Antibody edits at a charged surface of an antibiotic biosynthesis monooxygenase

The binder covers a patch of a bacterial antibiotic biosynthesis monooxygenase where a helix leads through a short loop into a strand. Arginines and acidic side chains crowd this surface, with a few hydrophobic residues among them.

Target sequence: MAFALIARWVARDGEQEAVLAALGALAEPSRAEPGCLQWEAHRDLDDHRAFVLYERYRDREAYEAHLASAHFERYARGDALDRLERRERQMLEPLGL

Starting antibody Fv: VH: EVQLVQSGAEVKKPGASVKVSCKASGYTFTSYHLHWVRQAPGQGLEWIGYINPVSGRTTYRRKFQGRVTMTADTSTSTVYMELSSLRSEDTAVYYCARLPSQLYDGIYDSYWGQGTLVTVSS VL: DVQVTQSPSSLSASVGDRVTITCRSSQSLYSSNGKSQLSWYLHKPGKAPQLLIYEASTRASGVPDRFSGSGSGTDFTLTISSLQPEDFATYYCQQNYIRPWTFGQGTKVEIK

The predicted pose of the binder on its target:
């Protein structure tokens, strides 16, 4: 079953441009994953430190492969996640409407 | 099973440094931050900081900034915490731990080392 | 920094008593996943701290059901429904939502 999530990454003060750079490095490799159907990052218009990601995967296994990927390890776990004040994820079932 | 095994007790004089090790086993070392928490006699738990073993990046509580250094050796799955310019009030049991975190992939369990007593006395 | 403040700092109780401990956060700990990011620990001298409750109300694996957590946002409660001899210890709340993470001052539960 298709699997989606909304993620919110809130950078620590002064770290937002480095988080943006890491998101930029994540974009193409994430979209190139066989099981990644959609990967989009947005900056919150009311809070320049906040980024909102919409991600959609073929199934949960495809999402797990994304988390295990070399680009996620390098640009997220090894970089951007350390720059965040907080990170939130809401797991979603696509309704197909 | 997850285990965190720390080095043995240390007795130090004021002004010296101490380096405590924490060897991890039973999980993928690079997937979790390791935290250091201490408890001085008669006091509560005090968070010192953590290290990201993938990047080597650290975050320290402001009180310890400039006196603490944490390092990770991925080849031995070991984290080290060094505290310099020791004072008598640094006498405490020092723990390494994996703590619950939503920030890093929704980690909801906790594992602690056995603790290392560091005594600072003249 | 987010402060978490426990009350009371100590209490005396007998085996079989119902015990409640409160924790108040200076900022909301409520996450968009619908859970508040507050943990409770039990700590005995000479032993490592033990996780009891995470996400305000979820018992950690192996924790007896006499331990329960409640609350959301800024106000939280740990309840021990019927105190056992092994429950005399110091209890800590900890917020793990906004860095730096912080512990409460502790509540010592003593035998009367």
């Amino acid at each position: 079953m298709a699997f989606a999530l909304i993620a919110r990454w809130v950078a620590r003060d002064g770290e937002q441009e480095a988080v943006l750079a890491a998101l930029g490095a994540l974009a193409e490799p994430s979209r190139a994953e066989p099981g990644c159907l959609q990967w989009e990052a947005h900056r919150d218009l009311d809070d320049h430190r906040a980024f909102v990601l919409y991600e959609r995967y073929r199934d949960r296994e495809a999402y797990e492969a994304h988390l295990a990927s070399a680009h996620f390890e390098r640009y997220a776990r090894g970089d951007a996640l350390d720059r965040l004040e907080r990170r939130e994820r809401q797991m979603l079932e696509p309704l197909g409407l | 099973e997850v285990q965190l095994v720390q080095s043995g007790a240390e007795v130090k004089k004021p002004g010296a440094s101490v380096k405590v090790s924490c060897k991890a086993s039973g999980y993928t070392f690079t997937s979790y931050h390791l935290h250091w928490v201490r408890q001085a006699p008669g006091q509560g738990l005090e968070w010192i900081g953590y290290i990201n073993p993938v990047s080597g990046r650290t975050t320290y509580r402001r009180k310890f900034q400039g006196r603490v250094t944490m390092t990770a050796d991925t080849s031995t799955s070991t984290v080290y915490m060094e505290l310099s310019s020791l004072r008598s009030e640094d006498t405490a049991v020092y723990y390494c731990a994996r703590l619950p975190s939503q920030l890093y992939d929704g980690i909801y369990d906790s594992y602690w080392g056995q603790g290392t007593l560091v005594t600072v006395s003249s | 920094d987010v402060q978490v403040t426990q009350s009371p700092s100590s209490l005396s109780a007998s085996v079989g008593d119902r015990v409640t401990i409160t924790c108040r956060s200076s900022q909301s700990l409520y996450s968009s996943n619908g859970k508040s990011q507050l943990s409770w620990y039990l700590h005995k001298p000479g032993k490592a701290p033990q996780l009891l409750i995470y996400e305000a109300s979820t018992r950690a694996s192996g924790v007896p059901d006499r331990f329960s957590g409640s609350g959301s946002g800024t106000d939280f409660t740990l309840t021990i429904s019927s105190l056992q001899p092994e429950d005399f210890a110091t209890y800590y709340c900890q917020q793990n939502y906004i860095r730096p993470w912080t512990f409460g001052q502790g509540t010592k539960v003593e035998i009367k």

All structures here are computed, and each change in binding reflects how a prediction model rates that variant's interface, with nothing measured. Numbering runs sequentially along each chain and follows no antibody scheme. Binder residues are marked heavy or light, and unmarked residues belong to the target. Each candidate is built on the incumbent, the best design so far, and compared with it.

1. Light Asn33, in CDR-L1, only grazes the target's Arg89. Is light N33E an edit you would regret ordering? Not really; predicted binding is about the same, and the starting design remains the incumbent. The glutamate lies against Arg89, forming a salt bridge with its side chain and a hydrogen bond with its backbone, while heavy Gln102 gains a hydrogen bond to the Arg87 backbone. The cost of stripping water from the charges may cancel these gains.

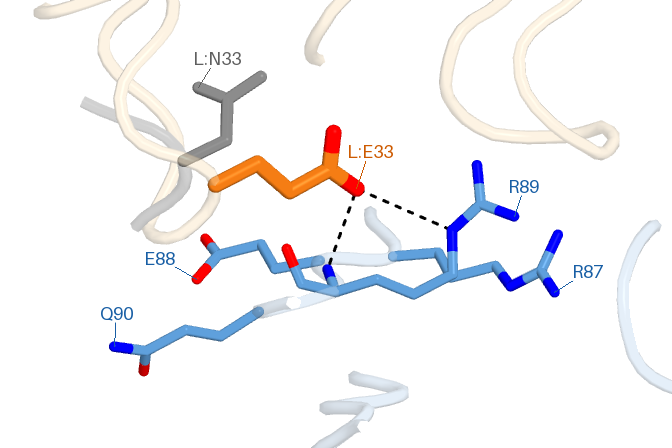
Light N33E beside target Arg87, Glu88, Arg89 and Gln90, with the old side chain gray, the new one orange and the target's residues blue. In every panel, a dashed line is a polar contact in that particular model; only those that persist from model to model count as bonds in the text.

2. Heavy Arg57, in CDR-H2, forms a salt bridge with Asp79, rests on Asp82 and hydrogen-bonds to the Gly78 backbone, close to the like charge of Arg83. Heavy R57D: keep or toss? Toss; predicted binding worsens. The model cannot place this candidate reliably, so its contacts are unknown. A carboxylate facing Asp79 and Asp82 probably turns attraction into repulsion.

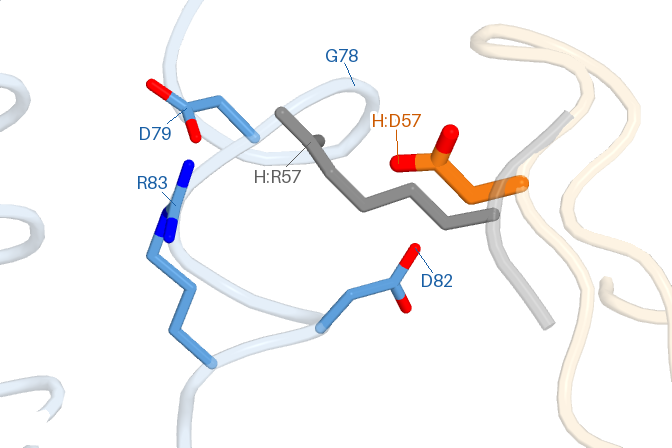
Heavy R57D with target Gly78, Asp79, Asp82 and Arg83.

3. Heavy Leu103, in CDR-H3, lies against Leu84, Arg86 and Arg87, and its backbone hydrogen-bonds to Arg87. Light Ser32, in CDR-L1, hydrogen-bonds to Glu88 through backbone and side chain. True or false: heavy L103R + light S32T would cost some binding? True, binding is predicted to fall, and the incumbent stays. No dependable complex emerges. Placing an arginine among the target's arginines is a plausible cause, but the edits cannot be judged separately.

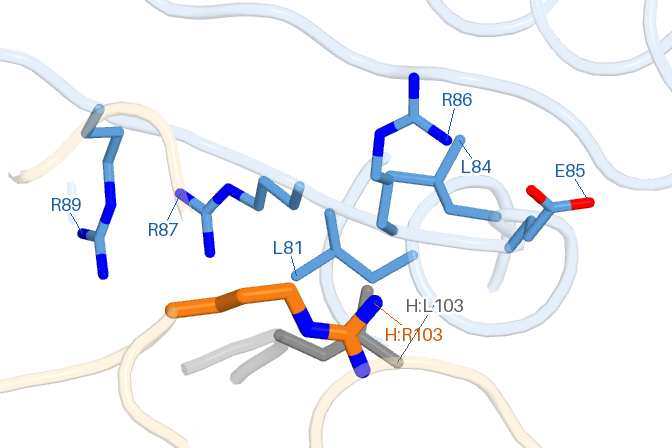
Heavy L103R, with the candidate laid onto the earlier design's pose, near target Leu81, Leu84, Arg86 and Arg87.

4. Heavy Tyr104, in CDR-H3, touches Leu81 and hydrogen-bonds to Asp82, while light Ser32 holds Glu88. Does heavy Y104Q + light S32L make the antibody bind better? Yes, predicted binding rises greatly, and this candidate becomes the incumbent. Light Leu32 keeps the backbone hydrogen bond to Glu88 and nestles against Ile6, Glu88, Arg89 and Gln90. Heavy Gln104 merely brushes Arg87 and Arg89. Heavy Thr59 gains a hydrogen bond to Arg12, while several contacts lapse, including that of heavy His33 with Asp82. The leucine may help by covering nonpolar surface on the strands, though removing the bulky tyrosine could also let the antibody settle differently.

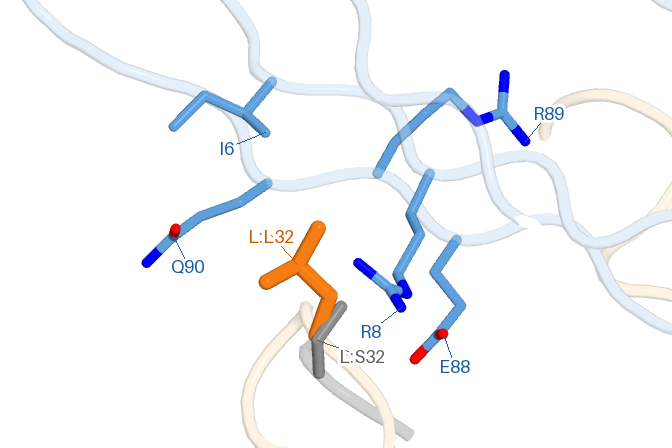
Light S32L among target Ile6, Arg8, Glu88, Arg89 and Gln90.

5. Light Ile98, in CDR-L3, leans on Glu85. Is light I98H likely to strengthen binding? No, it is predicted to be about neutral, and the edit is not carried forward. The histidine only skims Arg86. Light Arg99 loses hydrogen bonds to the backbone of Asp82 and Glu85, light Leu32 leaves Ile6, and heavy Val54 meets Arg77. The isoleucine's contact with Glu85 seems dispensable.

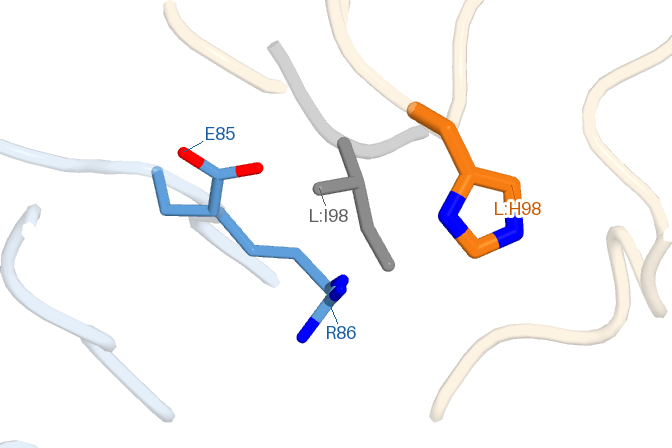
Light I98H next to target Glu85 and Arg86.

6. Heavy Thr59, in CDR-H2, hydrogen-bonds to Arg12, and light Asn33 just reaches Arg89. Would you regret ordering heavy T59W + light N33E? Not really; modelled binding hardly moves, and the incumbent stands. The tryptophan spreads over Arg12, Leu84 and Glu85. The glutamate hydrogen-bonds to the Arg89 backbone but also presses against the negative Glu88. That repulsion, along with losses such as the hydrogen bond from heavy Ser55 to Asp82, may offset the added packing.

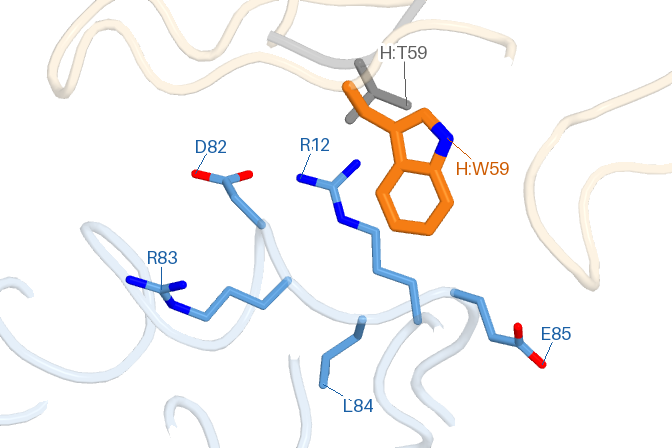
Heavy T59W with target Arg12, Asp82, Arg83, Leu84 and Glu85.

7. Heavy Arg57 pairs with Asp79 and touches Asp82, while light Leu32 covers Ile6 and the strand from Glu88 to Gln90. Heavy R57K + light L32S: keep or toss? Toss; predicted binding is far worse. The lysine still touches Asp82 but makes no salt bridge with Asp79. The serine hydrogen-bonds to Glu88 without replacing the leucine's packing. The result fits a need for hydrophobic bulk at light 32, for arginine's reach at heavy 57, or for both.

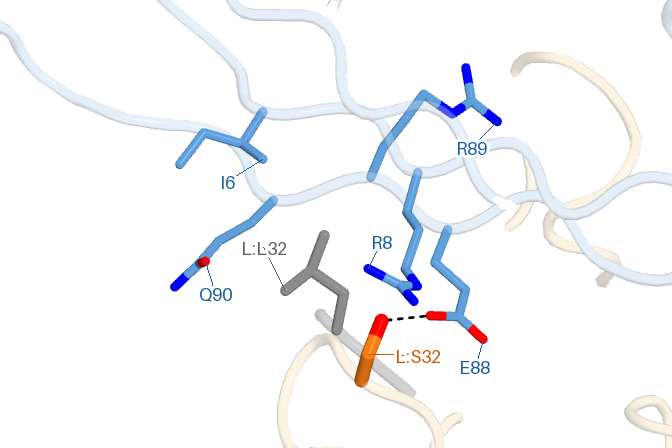
Light L32S among target Ile6, Arg8, Glu88, Arg89 and Gln90.

8. Light Asn33 still has only a glancing contact with Arg89. True or false: light N33Q would cost some binding? True, and the predicted loss is large, so the asparagine stays. The model finds no trustworthy placement for this candidate. Glutamine is just a methylene longer, and the similarly sized glutamate was tolerated in the starting design, so the contacts do not explain this result.

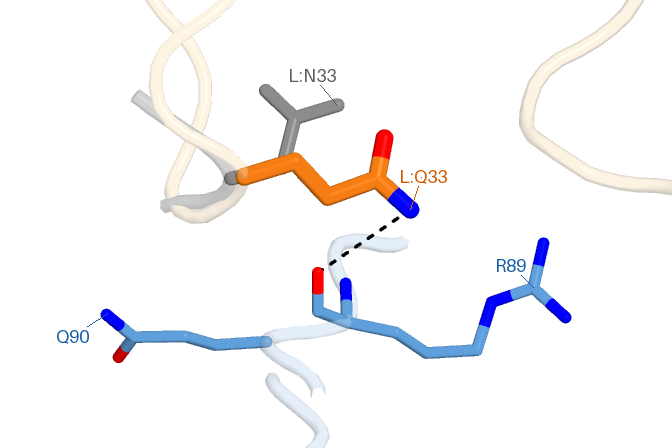
Light N33Q beside target Arg89 and Gln90.

9. Heavy Asp105, in CDR-H3, forms salt bridges with Arg87 and Arg89 and touches Leu67. Does heavy D105T make the antibody bind better? No, it is predicted to bind worse, and the edit is dropped. The threonine makes only faint contact with Tyr63, Leu67, Arg87 and Arg89, although heavy His33 regains its hydrogen bond to Asp82. The likely cost is leaving these target arginines without the aspartate's negative charge.

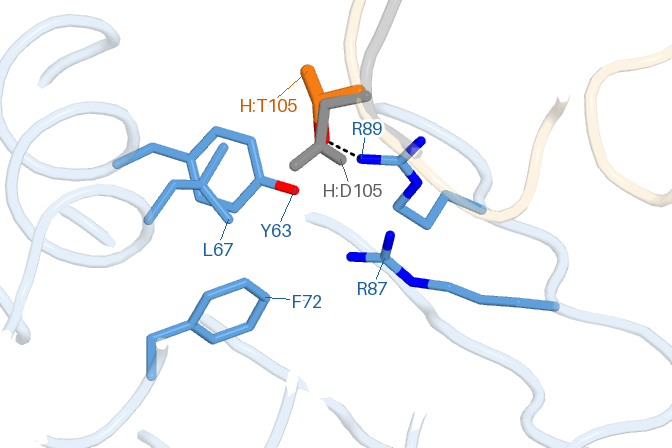
Heavy D105T with target Tyr63, Leu67, Phe72, Arg87 and Arg89.

10. Light Tyr97, in CDR-L3, lies across Arg86 and Glu88 and hydrogen-bonds to them. Is light Y97V likely to strengthen binding? No, the prediction is weaker binding, and the tyrosine stays. The valine touches Arg86 but not Glu88, and light Tyr30 picks up a backbone hydrogen bond to Arg86. A short, nonpolar side chain apparently cannot replace a ring that spans these strand residues and offers them a hydroxyl.

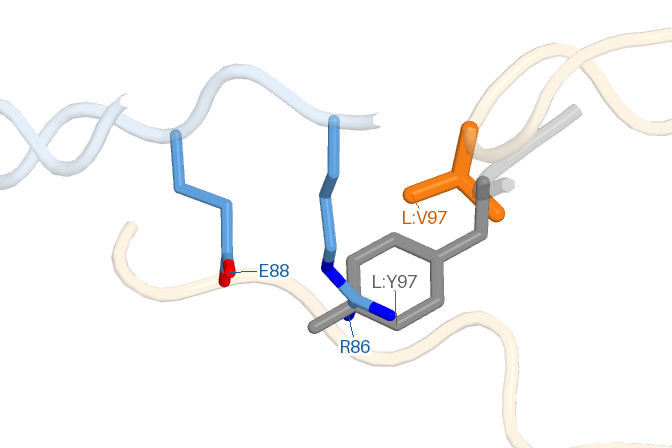
Light Y97V next to target Arg86 and Glu88.

11. Heavy Asp105 sits against Leu67, paired with Arg87 and Arg89. Is heavy D105W an edit you would regret ordering? Probably; computed binding gets worse, and the incumbent is unchanged. The tryptophan contacts Arg60 and Met91 instead, and the salt bridges are gone. With both a small and a large neutral replacement faring worse, charge looks like the useful property here.

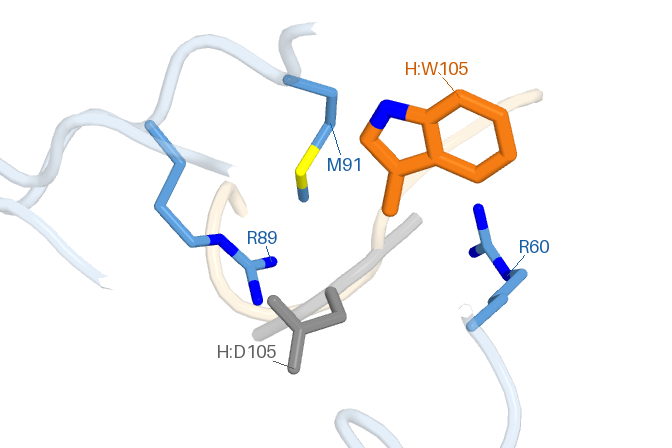
Heavy D105W, with the old binder laid onto the new pose, near target Arg60, Arg89 and Met91.

12. In the incumbent, heavy Leu103 rests on Arg86 and hydrogen-bonds through its backbone to Arg87. Heavy L103F: keep or toss? Keep; predicted binding improves, making this the new incumbent. The phenylalanine retains the backbone bond and fits against Leu81, Leu84, Arg86 and Arg87. Its broader ring probably fills the space between the target's leucines and arginine stems more fully, enough to outweigh losses such as the salt bridge from heavy Asp105 to Arg87.

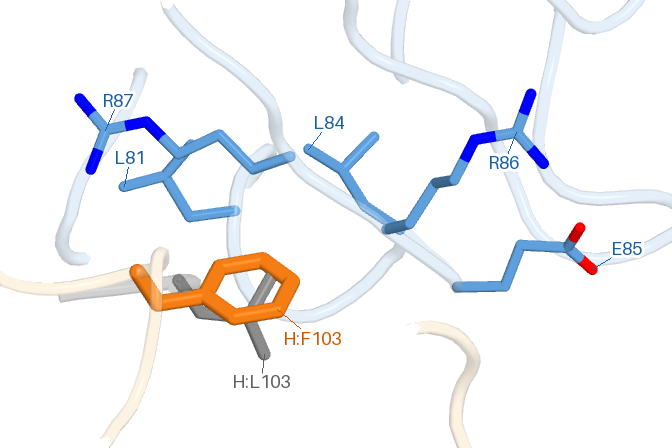
Heavy L103F among target Leu81, Leu84, Glu85, Arg86 and Arg87.

13. Light Ser31 and light Tyr97 each hydrogen-bond to Glu88, and the tyrosine ring covers Arg86 and Glu88. True or false: light S31R + light Y97F would cost some binding? True; predicted binding falls sharply, and neither edit is kept. The phenylalanine preserves the ring contacts, but the arginine scarcely reaches Glu88, and neither hydrogen-bonds to it. This suggests that well-placed hydroxyls serve Glu88 better than a nearby positive charge, though each edit's share is unknown.

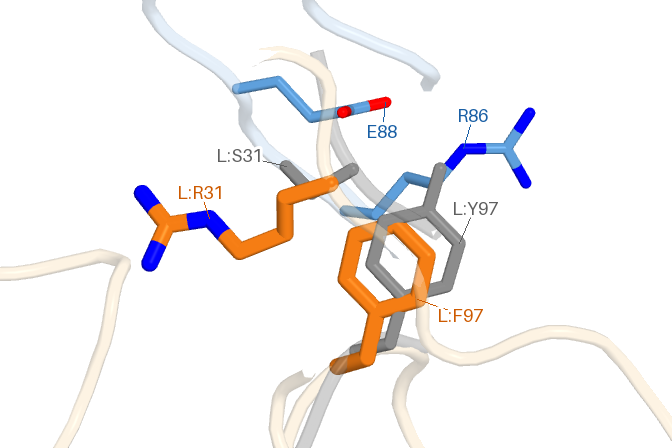
Light S31R + light Y97F beside target Arg86 and Glu88.

14. Heavy Arg57 holds Asp79 by a salt bridge, hydrogen-bonds to the Gly78 backbone and lies on Asp82. Does heavy R57Y make the antibody bind better? No, modelled binding is worse, so the arginine stays. The tyrosine still touches Asp82, but now rests on Arg12 and hydrogen-bonds to Arg12 and Glu15. These bonds seem a poor trade for a positive charge at the acidic end of the helix.

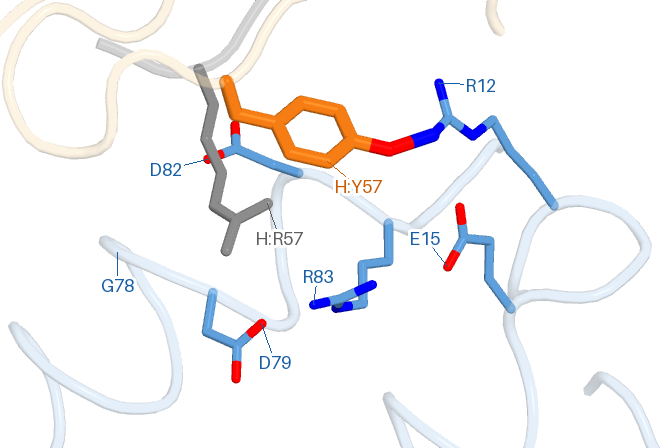
Heavy R57Y with target Arg12, Glu15, Gly78, Asp79 and Asp82.

15. Heavy Phe103 sits among Leu81, Leu84, Arg86 and Arg87, while light Asn33 grazes Arg89. Is heavy F103Y + light N33Y likely to strengthen binding? No, it is predicted to weaken it greatly, and the incumbent holds. The modelled complex is too uncertain to read contacts from. A hydroxyl may be unwelcome beside the target's leucines, or light 33 may be responsible, given its sensitivity to glutamine.

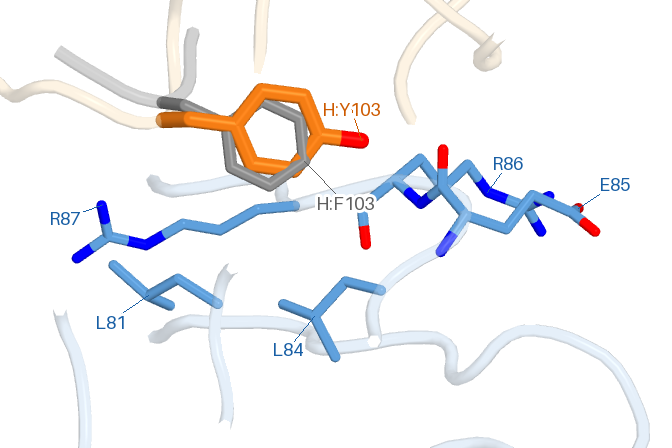
Heavy F103Y among target Leu81, Leu84, Glu85, Arg86 and Arg87.

16. Light Asn33 hardly meets Arg89, whereas light Tyr97 covers Arg86 and Glu88 and hydrogen-bonds to the latter. Would you regret ordering light N33W + light Y97V? Probably; predicted binding declines, and the pair is set aside. The tryptophan stretches over Ile6 to Arg8 and Glu88 to Gln90, but the valine touches only Arg86, and light Leu32 stops packing against Glu88. Light Y97V alone also scored worse on an earlier incumbent, so the broad new contact probably fails to make up for the missing tyrosine.

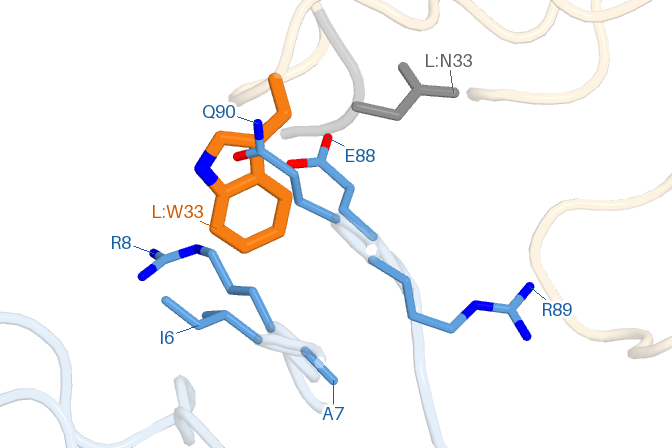
Light N33W with target Ile6, Ala7, Arg8, Glu88, Arg89 and Gln90.

17. Light Ile98 rests against Glu85. Light I98S: keep or toss? Keep; binding is predicted to improve, and this candidate becomes the incumbent. The serine contacts Arg86, and neighbouring light Tyr97 regains its hydrogen bond to that arginine. Since histidine made little difference here, small size may matter more than polarity, perhaps by letting CDR-L3 settle against the strand.

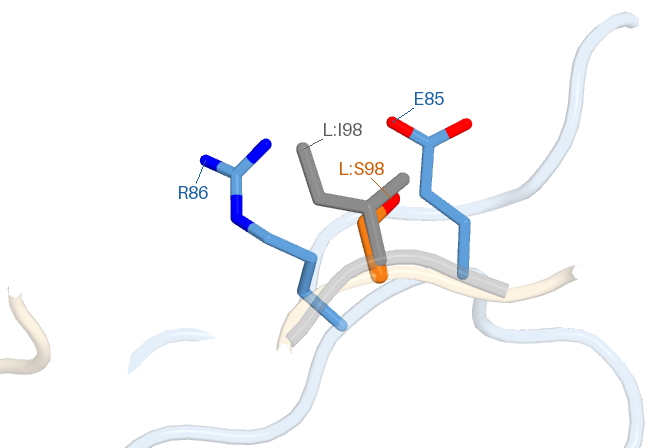
Light I98S next to target Glu85 and Arg86.

The best design overall is candidate 17, which carries heavy L103F + heavy Y104Q + light S32L + light I98S. Its interface is modelled with confidence, and its predicted binding is far better than that of the starting design.

Final sequence: VH: EVQLVQSGAEVKKPGASVKVSCKASGYTFTSYHLHWVRQAPGQGLEWIGYINPVSGRTTYRRKFQGRVTMTADTSTSTVYMELSSLRSEDTAVYYCARLPSQFQDGIYDSYWGQGTLVTVSS VL: DVQVTQSPSSLSASVGDRVTITCRSSQSLYSLNGKSQLSWYLHKPGKAPQLLIYEASTRASGVPDRFSGSGSGTDFTLTISSLQPEDFATYYCQQNYSRPWTFGQGTKVEIK

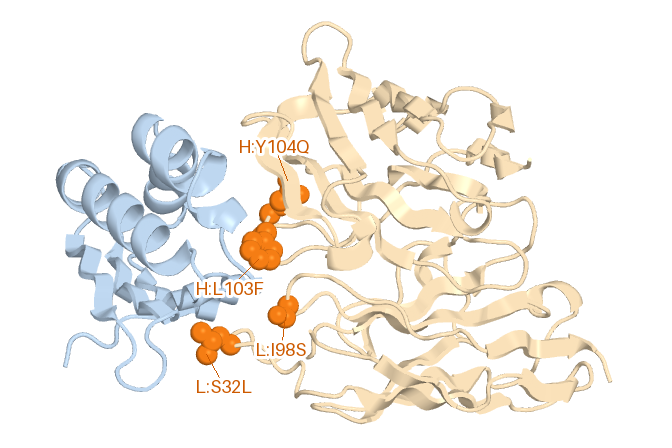
The whole final complex, with the target pale blue, the binder pale orange and the side chains that differ from the start as orange spheres.

On the target's helix, the predictions favor hydrogen-bond donors and a positive charge. Heavy Tyr50, heavy Asn52 and heavy Ser55 surround Asp82, while heavy Arg57 pairs with Asp79. Just beyond them, light Arg99 hydrogen-bonds to the backbone of Leu81, Leu84 and Glu85.

Along the strand, they favor hydrophobic packing set among specific polar partners. That means phenylalanine at heavy 103 against Leu84, Arg86 and Arg87, aspartate at heavy 105 for Arg89, tyrosine at light 97 across Arg86 and Glu88, and a small serine at light 98. Leucine at light 32, glutamine at heavy 104 and serine at light 31 also belong to the favored set, although their support comes only from paired edits.

The predictions argue against replacing heavy Arg57, removing the charge at heavy 105, or taking away the hydroxyls around Glu88. Arginine and tyrosine at heavy 103 are suspect, though each was tried only alongside another edit. Light 33 is best left as asparagine: no candidate that changed it improved predicted binding, even when the new side chain touched much more of the target.